The target was an Ig-like domain-containing protein from Actinomycetes, and the sequence used may represent just one domain of it.

Target sequence: MPGNLVTQSSTVTCTHQGQAKPASASPRVTAGGQGVILLPTPYTVSGCSYPPQSGGPDATAQWSSGTTRVTSMQQPLAIQGGSGSCLPTGVPLTCTVTQTRVSAT

Starting binder, a nanobody (VHH): QVQLQESGGGLVQPGGSLRLSCAASGFTANNSYDSWVRQAPGEGREWVSGINSLNDNEDYADSVKGRFTIARDNVKNTLYLLMDSLKSDDTAVYYCAKTSFYYSYGSSRREKSWGQGTQVTVSS

Co-folded model of the target and the binder:
């Protein structure tokens, strides 16, 4: 399935409203003037409200699936609607807002 | 696979101090969340502290804030829990846990490993 590319400026969150920021972006490929995210890029999660008693708060995350055809630096790219998860809770990583001009498979 | 081994538990008087260690061996990842969890006799597990491998941000349960310190040594692949001002309520088996992302075949997987536990006893 095609999906809009996730970029370094996209809104990415855990299920508990924690904000996820990528450690880096592709130096070679942009969408809307912002670097796209290679699949293995680690994310830092801040502001997760899930309490420690329930296994939170979320602190780090990573995408687990992305494009199947398009790569940068020989890595797949993160897409909106791709799979990802957060640690320690294991809940989904979600891109809620991203650019809408560039999609990929 | 990551294997975890705790050490440093023992018997201590109230107000005393201990340092727990959790040595990691085998395959290690740079995107993980490392934590200490304890279980008192007849109780469920209680999360104590955690640390984010990417930025070393530390988190603590309210019951241990100001008394316990979590730390990592990346050279030795060892997680520490420095416990000060120990109370009888701190008596428990202490476990370390590591949850990591592993990238393979164009995707990543999440793996969680636990140690076997080390007993801490604070006698009043």
């Amino acid at each position: 399935m095609p999906g809009n590319l996730v970029t370094q400026s996209s809104t990415v969150t855990c299920t508990h409203q924690g904000q996820a920021k990528p450690a880096s972006a592709s130096p070679r490929v942009t969408a809307g003037g912002q670097g796209v995210i290679l699949l293995p890029t680690p994310y830092t999660v801040s502001g997760c409200s899930y309490p420690p008693q329930s296994g939170g708060p979320d602190a780090t995350a990573q995408w687990s699936s992305g494009t199947t055809r398009v790569t940068s630096m020989q890595q797949p790219l993160a897409i909106q609607g791709g799979s990802g998860s957060c640690l320690p809770t294991g809940v989904p990583l979600t891109c809620t807002v991203t650019q809408t001009r560039v999609s990929a498979t | 696979q990551v294997q975890l081994q705790e050490s440093g538990g023992g018997l201590v008087q109230p107000g005393g101090s201990l340092r727990l260690s959790c040595a990691a061996s085998g395959f290690t990842a740079n995107n993980s969340y490392d934590s200490w969890v304890r279980q008192a006799p007849g109780e469920g597990r209680e999360w104590v502290s955690g640390i984010n491998s990417l930025n070393d941000n530390e988190d603590y349960a309210d019951s241990v804030k100001g008394r316990f310190t979590i730390a990592r040594d990346n050279v030795k692949n060892t997680l520490y829990l420095l416990m000060d001002s120990l109370k009888s309520d701190d008596t428990a088996v202490y476990y370390c846990a590591k949850t990591s992302f592993y990238y393979s075949y164009g995707s990543s997987r999440r793996e969680k490993s636990w140690g076997q536990g080390t007993q801490v006893t604070v006698s009043s």

The site lay mainly on the target's strands, at Tyr43 to Ser46, Ala59 to Trp63, Ser85 and Leu87, with loop residues such as Pro42, Pro57 and Pro88 alongside. Numbering here runs sequentially along each chain and follows no antibody scheme. All structures were computed, and each effect came from comparing predicted interfaces, with nothing measured.

Trial 1 made Asn31Tyr and Tyr33Leu in the binder's CDR1. Asn31 had rested against the target's Pro42 and hydrogen-bonded to Thr60, Gln62 and the Ala61 backbone, while Tyr33 had covered the target's Ala59, Leu87 and Pro88. One would expect this variant to bind more weakly than the start. It could not be placed reliably on the target. Tyrosine may have been too large for asparagine's polar niche, or leucine too small to replace a ring.

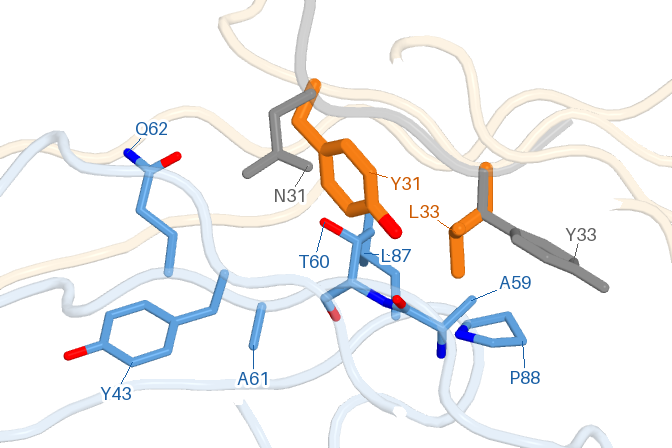
Asn31Tyr and Tyr33Leu laid onto the starting pose near target Thr60, Gln62 and Leu87, with old side chains gray, new ones orange and target residues blue. Each close-up shows one of several predicted models, with close polar atoms joined by dashes; the description keeps to bonds found in a majority of the models.

Trial 2 combined Asn57Arg in CDR2 with Thr99Glu in CDR3. Asn57 had made no consistent contact, and Thr99 had leaned on the target's Leu87. In the predictions, the pair seemed to enhance affinity greatly, and it became the best design so far. Arg57 hydrogen-bonded to the target's backbone at Pro57 and Asp58 and lay against Ala59, while Glu99 kept the Leu87 contact. Arginine's longer reach was a plausible cause, although neither mutation was tried alone.

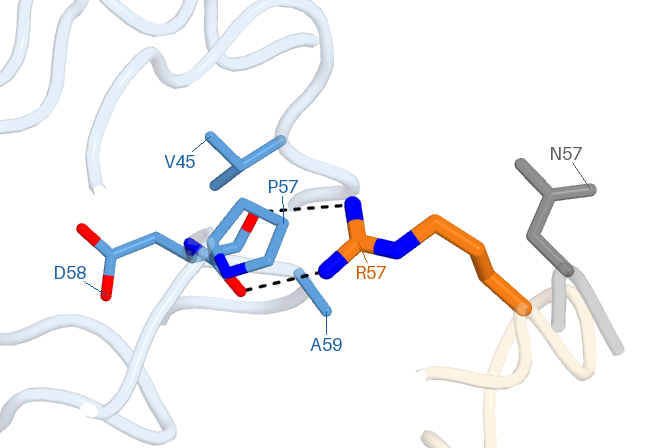
Asn57Arg beside target Val45, Pro57, Asp58 and Ala59.

Trial 3 introduced Asn31Phe and, in CDR3, Arg110Pro. Asn31 had retained its hydrogen bonds, and Arg110 had bonded to the target's Ser85. Swapped into the best design so far, these mutations severely impaired predicted binding. No dependable pose emerged. A phenyl ring cannot reproduce an amide's hydrogen bonds, and proline may also have distorted CDR3.

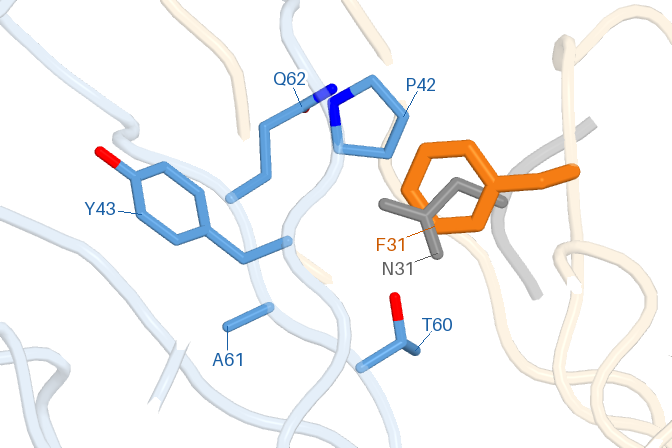
Asn31Phe near target Pro42, Thr60, Ala61 and Gln62.

Trial 4 paired Tyr33Leu with Gly106Tyr in CDR3. Tyr33 had lain across the target's Ala59, Leu87 and Pro88, whereas Gly106 had only grazed its Leu39 and Pro76. The variant would be expected to bind far more weakly than the best design so far. Its position on the target was uncertain. Losing the broad ring at 33 may have mattered, as may crowding a tyrosine into glycine's place.

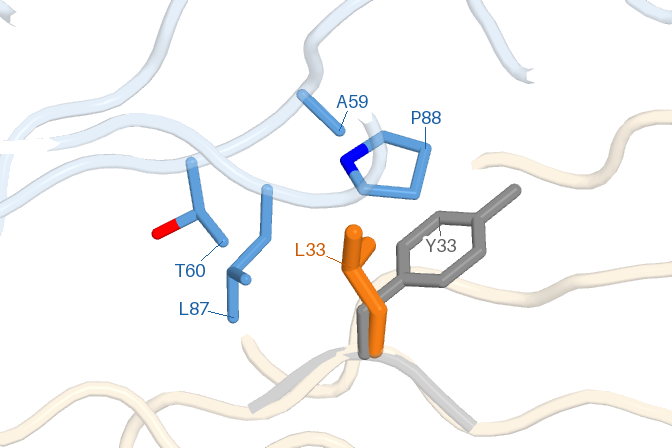
Tyr33Leu laid onto the earlier pose, with target Ala59, Leu87 and Pro88.

Trial 5 tested Asn31Gln and Phe101Ser. Asn31 had bonded to the target's strand from Thr60 to Gln62, and Phe101 in CDR3 had covered that stretch along with Ser85 and Leu87. The mutations seemed to diminish computed affinity sharply, leaving no well-defined complex. Glutamine keeps the amide but carries it one carbon farther out, perhaps spoiling its geometry, while serine gives up a large nonpolar surface.

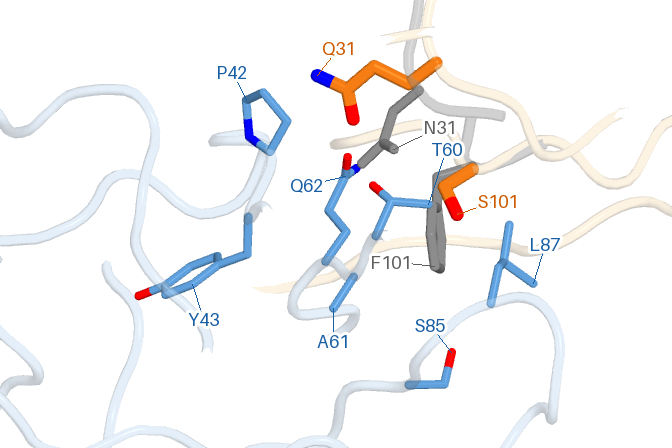
Asn31Gln and Phe101Ser laid onto the earlier pose, with target Thr60, Gln62 and Leu87.

Trial 6 joined Asn31Phe to Tyr103Leu. Asn31 had held the same strand, and Tyr103 in CDR3 had touched the target's Leu39 and Pro40 and hydrogen-bonded to Gln75. Placed in the best design so far, the pair badly impaired modelled binding. No reliable contacts could be read, but both mutations removed hydrogen-bonding groups, which may explain the loss.

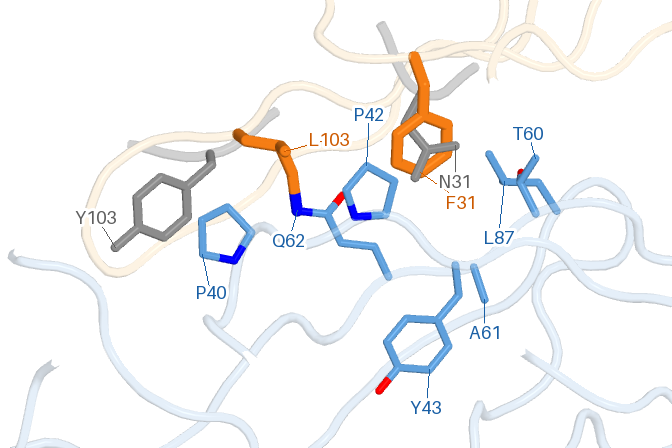
Asn31Phe and Tyr103Leu near target Pro40, Pro42, Thr60 and Gln62.

Trial 7 altered CDR2 with Leu54Trp and Asn55Asp. Leu54 had nestled against the target's Pro42 and Thr60, and Asn55 had just brushed its Thr44. One would expect much weaker binding than with the best design so far. The variant had no convincing placement. Tryptophan may have overfilled the space beside Pro42, and the effect of the added negative charge could not be separated.

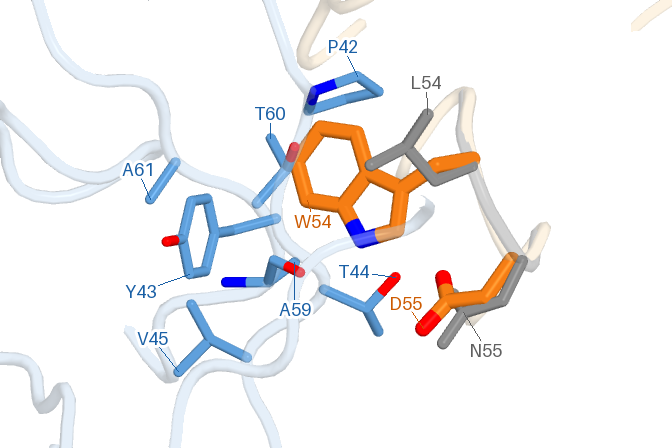
Leu54Trp and Asn55Asp laid onto the earlier pose, with target Pro42, Thr44 and Thr60.

Trial 8 made Asn31Leu and Ser107Val. Asn31 had hydrogen-bonded to the target's Thr60, Ala61 and Gln62, while Ser107 in CDR3 had scarcely reached its Leu39 and Ser64. Together they appeared to reduce predicted affinity greatly, and the pose was unresolved. Leucine is close to asparagine in size and shape, which suggested that polarity mattered at 31, though the valine may have contributed.

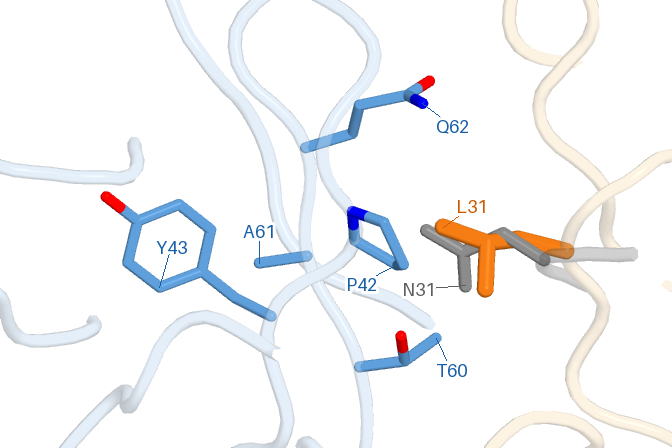
Asn31Leu beside target Pro42, Thr60, Ala61 and Gln62.

Trial 9 combined Leu54Lys with Glu99Ala. Leu54 had contacted the target's Pro42 and Thr60, and Glu99 its Leu87. Introduced into the best design so far, the mutations strongly impaired computed binding. No trustworthy arrangement was found. Lysine may have put a charge into a largely nonpolar contact, and alanine may have been too short to reach Leu87.

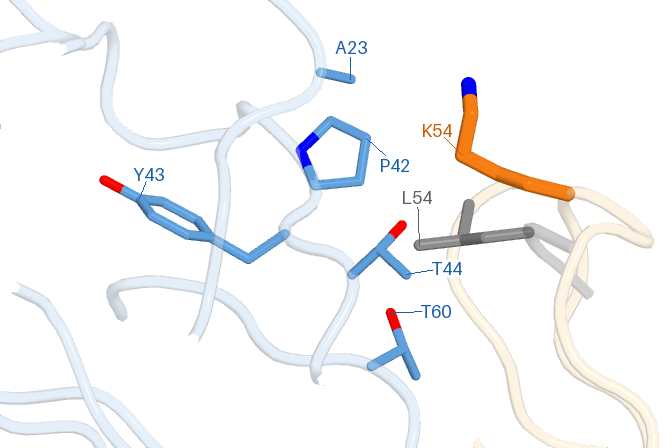
Leu54Lys near target Ala23, Pro42, Thr44 and Thr60.

Trial 10 introduced Arg57Trp and Ser108Leu. Arg57 had bonded to the target's backbone at Pro57 and Asp58, and Ser108 in CDR3 to its backbone at Trp63 and Ser64. One would expect this variant to bind more tightly than the best design so far, and both mutations were carried forward. Trp57 lay on the target's Pro57 and Ala59 and hydrogen-bonded to the Val45 backbone, while Leu108 pressed against its Gln62 and Ser64.

Elsewhere, the binder's Asn52 and Asp56 gained hydrogen bonds to the target's Thr44, and Leu54 reached its Ala23. Some contacts lapsed, including the bond from Arg110 to the target's Ser85. Broader nonpolar packing and a better seated CDR2 probably outweighed these losses.

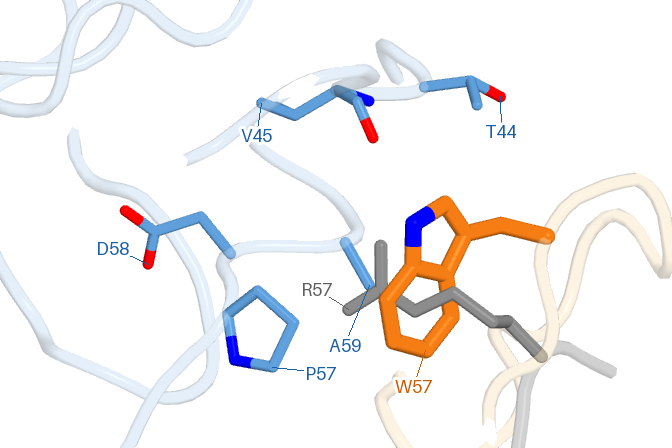
Arg57Trp beside target Thr44, Val45, Pro57 and Ala59.

Trial 11 paired Asn31Tyr with Leu54Asp. Asn31 had kept its bonds to the target's strand, and Leu54 had rested on the target's Ala23 and Pro42. The pair seemed to diminish modelled affinity severely, and no clear binding mode remained. Aspartate is costly to bury against nonpolar residues, and tyrosine probably could not reproduce asparagine's short-range bonds.

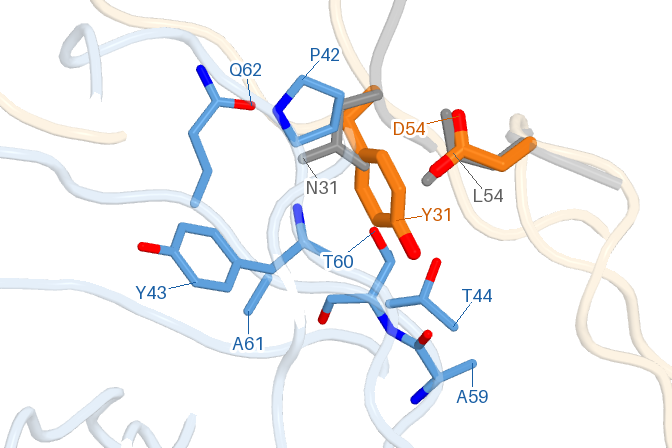
Asn31Tyr and Leu54Asp laid onto the earlier pose, with target Pro42, Thr60 and Gln62.

Trial 12 tested Asn52Ile in CDR2 and Ser100Lys in CDR3. Asn52 had hydrogen-bonded to the target's Thr44, and Ser100 had only skimmed its Leu87. Swapped into the best design so far, they impaired predicted binding. The nanobody adopted a different pose, with Ile52 against the target's Pro27 and Met73 and Lys100 lacking a steady partner. Losing the polar group at 52 may have unsettled the earlier arrangement.

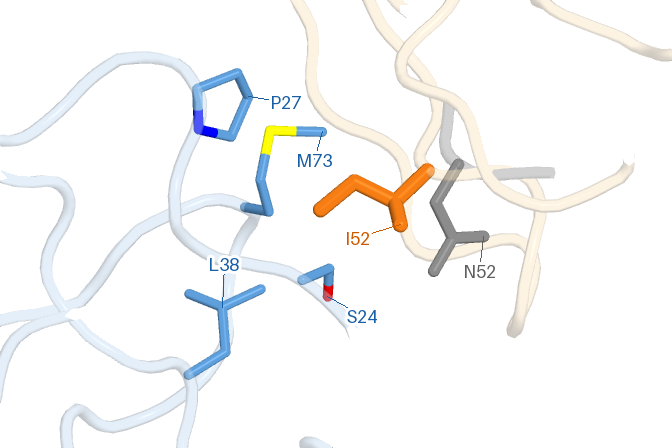
Asn52Ile with the old binder laid onto the new pose, near target Pro27 and Met73.

Trial 13 made Asn31Trp and Leu54Trp. Both old residues had touched the target's Pro42, with Asn31 also supplying its usual hydrogen bonds. The variant would be expected to bind far more weakly than the best design so far. It could not be positioned with any certainty, possibly because the space around Pro42 could not accept such bulky rings.

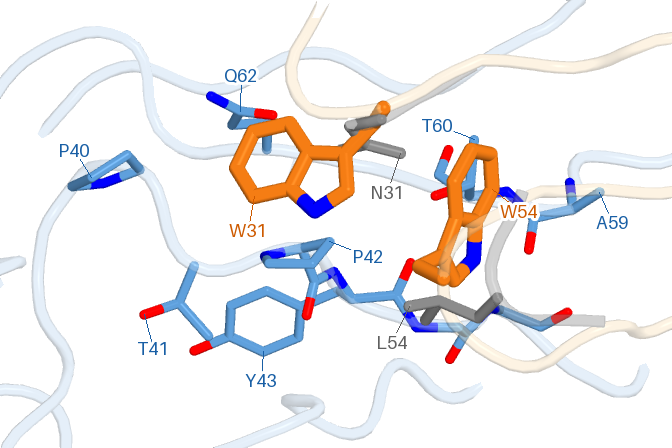
Leu54Trp and Asn31Trp laid onto the earlier pose, with target Pro42, Thr44 and Thr60.

Trial 14 exchanged aromatic residues through Trp57Tyr and Phe101Trp. Trp57 had covered the target's Pro57 and Ala59 and bonded to the Val45 backbone, while Phe101 had touched its Ala61, Gln62 and Ser85 to Leu87. The mutations seemed to lower predicted affinity. Tyr57 kept the packing but lost the backbone bond, and the binder's Asn52 lost its bond to Thr44. Trp101 covered much the same patch as before and hydrogen-bonded to the target's Ser85. The cost may therefore have arisen in CDR2, although crowding at 101 remained possible.

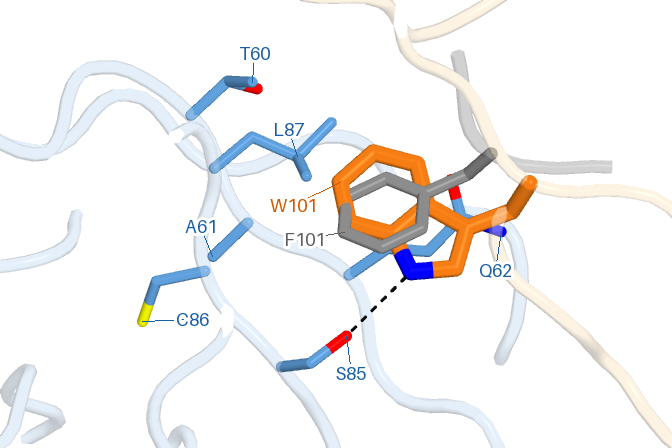
Phe101Trp beside target Ala61, Gln62, Ser85 and Leu87.

Trial 15 combined Asp59Ala in CDR2 with Arg110Lys. Asp59 had made only glancing contact with the target's Pro57, and Arg110 had leaned on its Leu87. Placed in the best design so far, the pair left computed binding about the same and was not kept. The binder's Ala59 had no regular partner, and Lys110 preserved the Leu87 contact. Presumably the aspartate had contributed little, and one long basic side chain could stand in for another.

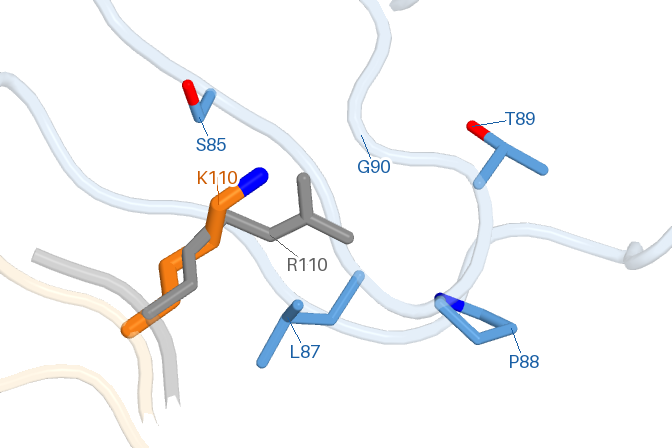
Arg110Lys near target Ser85, Leu87, Pro88 and Gly90.

Trial 16 joined Trp57Tyr to Leu108Val. Trp57 had engaged the target's Val45, Pro57 and Ala59, and Leu108 had spanned its Gln62 and Ser64. One would expect weaker binding than with the best design so far. As in trial 14, Tyr57 retained its packing, but the bond to Val45 disappeared, as did that from the binder's Asn52 to Thr44. Val108 reached only Ser64. The repeated pattern suggested that tryptophan's ring NH was useful, though valine's shorter reach may also have counted.

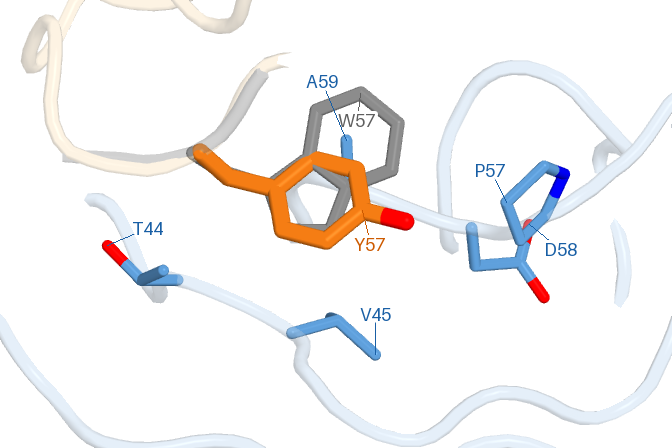
Trp57Tyr beside target Thr44, Val45, Pro57 and Ala59.

Trial 17 introduced Asn31Tyr and Phe101His. Both old residues had contacted the target's Ala61 and Gln62, with Phe101 extending to Ser85, Cys86 and Leu87. The pair appeared to diminish modelled affinity greatly and gave no credible pose. Tyrosine probably disrupted the hydrogen bonds at 31, and histidine's more polar ring may have suited Leu87 poorly.

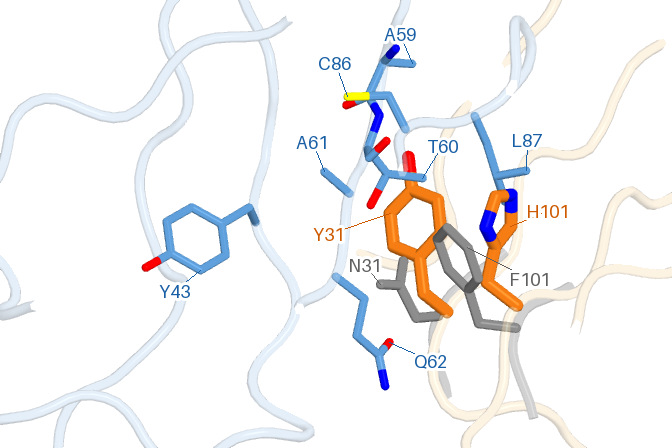
Asn31Tyr and Phe101His laid onto the earlier pose, with target Thr60, Gln62 and Leu87.

Trial 18 placed charges at the same positions, with Asn31Asp and Phe101Arg. Asn31 had bonded to the target's Thr60, Gln62 and Ala61 backbone, and Phe101 had bridged from that strand to Leu87. Swapped into the best design so far, they severely impaired predicted binding. Asp31 held only Thr60, and the binder's Asn52 lost its bond to Thr44. Arg101 kept much of the packing and hydrogen-bonded to the target's Ser85. Aspartate has asparagine's shape without its hydrogen-bond donor, a likely source of the loss, and partly burying arginine may have added to it.

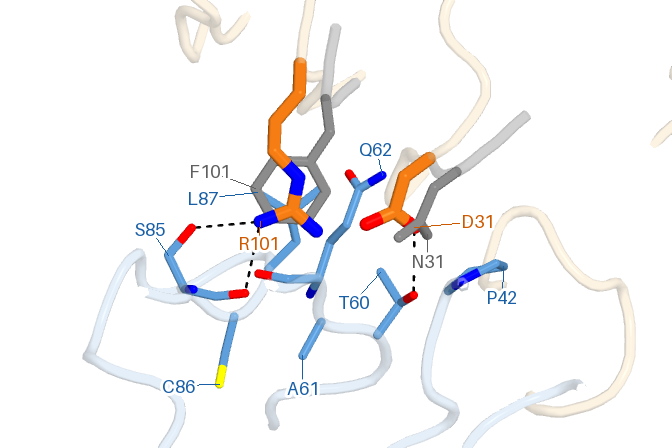
Phe101Arg and Asn31Asp near target Thr60, Gln62, Ser85 and Leu87.

Trial 19 made Glu99Lys and Phe101Leu in CDR3. Glu99 had rested on the target's Leu87, and Phe101 on its Ala61, Gln62 and Ser85 to Leu87. One would expect this variant to bind more tightly than the best design so far, and both mutations were kept. Lys99 lay along the target's Leu87 and Pro88 and hydrogen-bonded to the Pro88 backbone, while Leu101 touched only Leu87. Among other shifts, the binder's Tyr103 gained a bond to the target's Leu39 backbone, and Asn52 traded its bond to Thr44 for contact with Thr60. Unlike glutamate, lysine can donate a hydrogen bond to a backbone carbonyl, which may explain the gain, while leucine kept position 101 nonpolar.

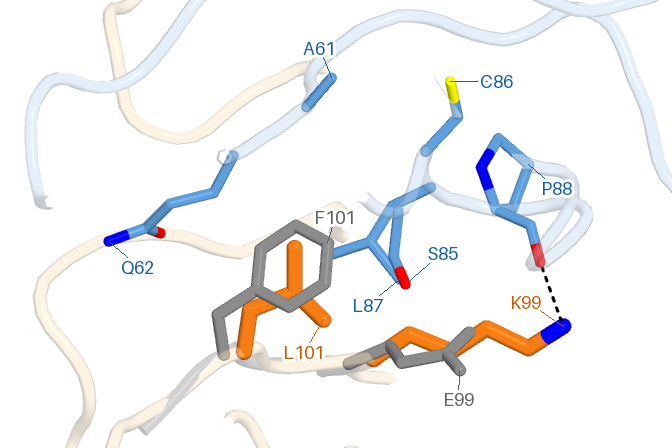
Phe101Leu and Glu99Lys beside target Gln62, Ser85, Leu87 and Pro88.

The design from trial 19 was the best overall and was predicted to bind far better than the start. It differed from the start by Asn57Trp, Thr99Lys, Phe101Leu and Ser108Leu.

Final sequence: QVQLQESGGGLVQPGGSLRLSCAASGFTANNSYDSWVRQAPGEGREWVSGINSLNDWEDYADSVKGRFTIARDNVKNTLYLLMDSLKSDDTAVYYCAKKSLYYSYGSLRREKSWGQGTQVTVSS

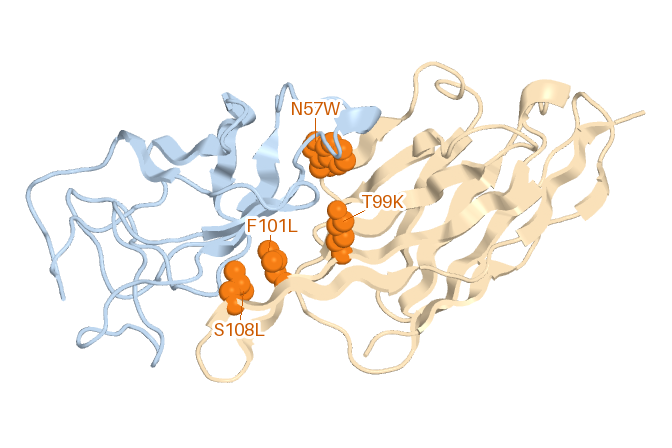
The whole final complex, with the target pale blue, the binder pale orange and side chains that differ from the start as orange spheres.

Because mutations always came in pairs, the preferences at single positions remained inferences. The predictions favored a binder with asparagine at 31, a small amide able to bond with the target's Thr60, Ala61 and Gln62. Every variant that replaced it fared worse. Around it they favored Tyr33 over the target's Ala59, Leu87 and Pro88, a medium-sized nonpolar Leu54 beside its Pro42, and Tyr103 against its Leu39 and Pro40. In CDR2, they also favored polar residues at 52 and 56 and a tryptophan at 57 that combined packing with a backbone hydrogen bond. In CDR3, they favored a long donor such as lysine at 99, a nonpolar residue of moderate size at 101, and leucine at 108. Position 59 tolerated alanine, and 110 tolerated lysine. The choices to avoid, on these predictions, were any replacement of Asn31, bulky or charged residues at 54, leucine in place of the tyrosines at 33 and 103, and polar or charged residues at 101.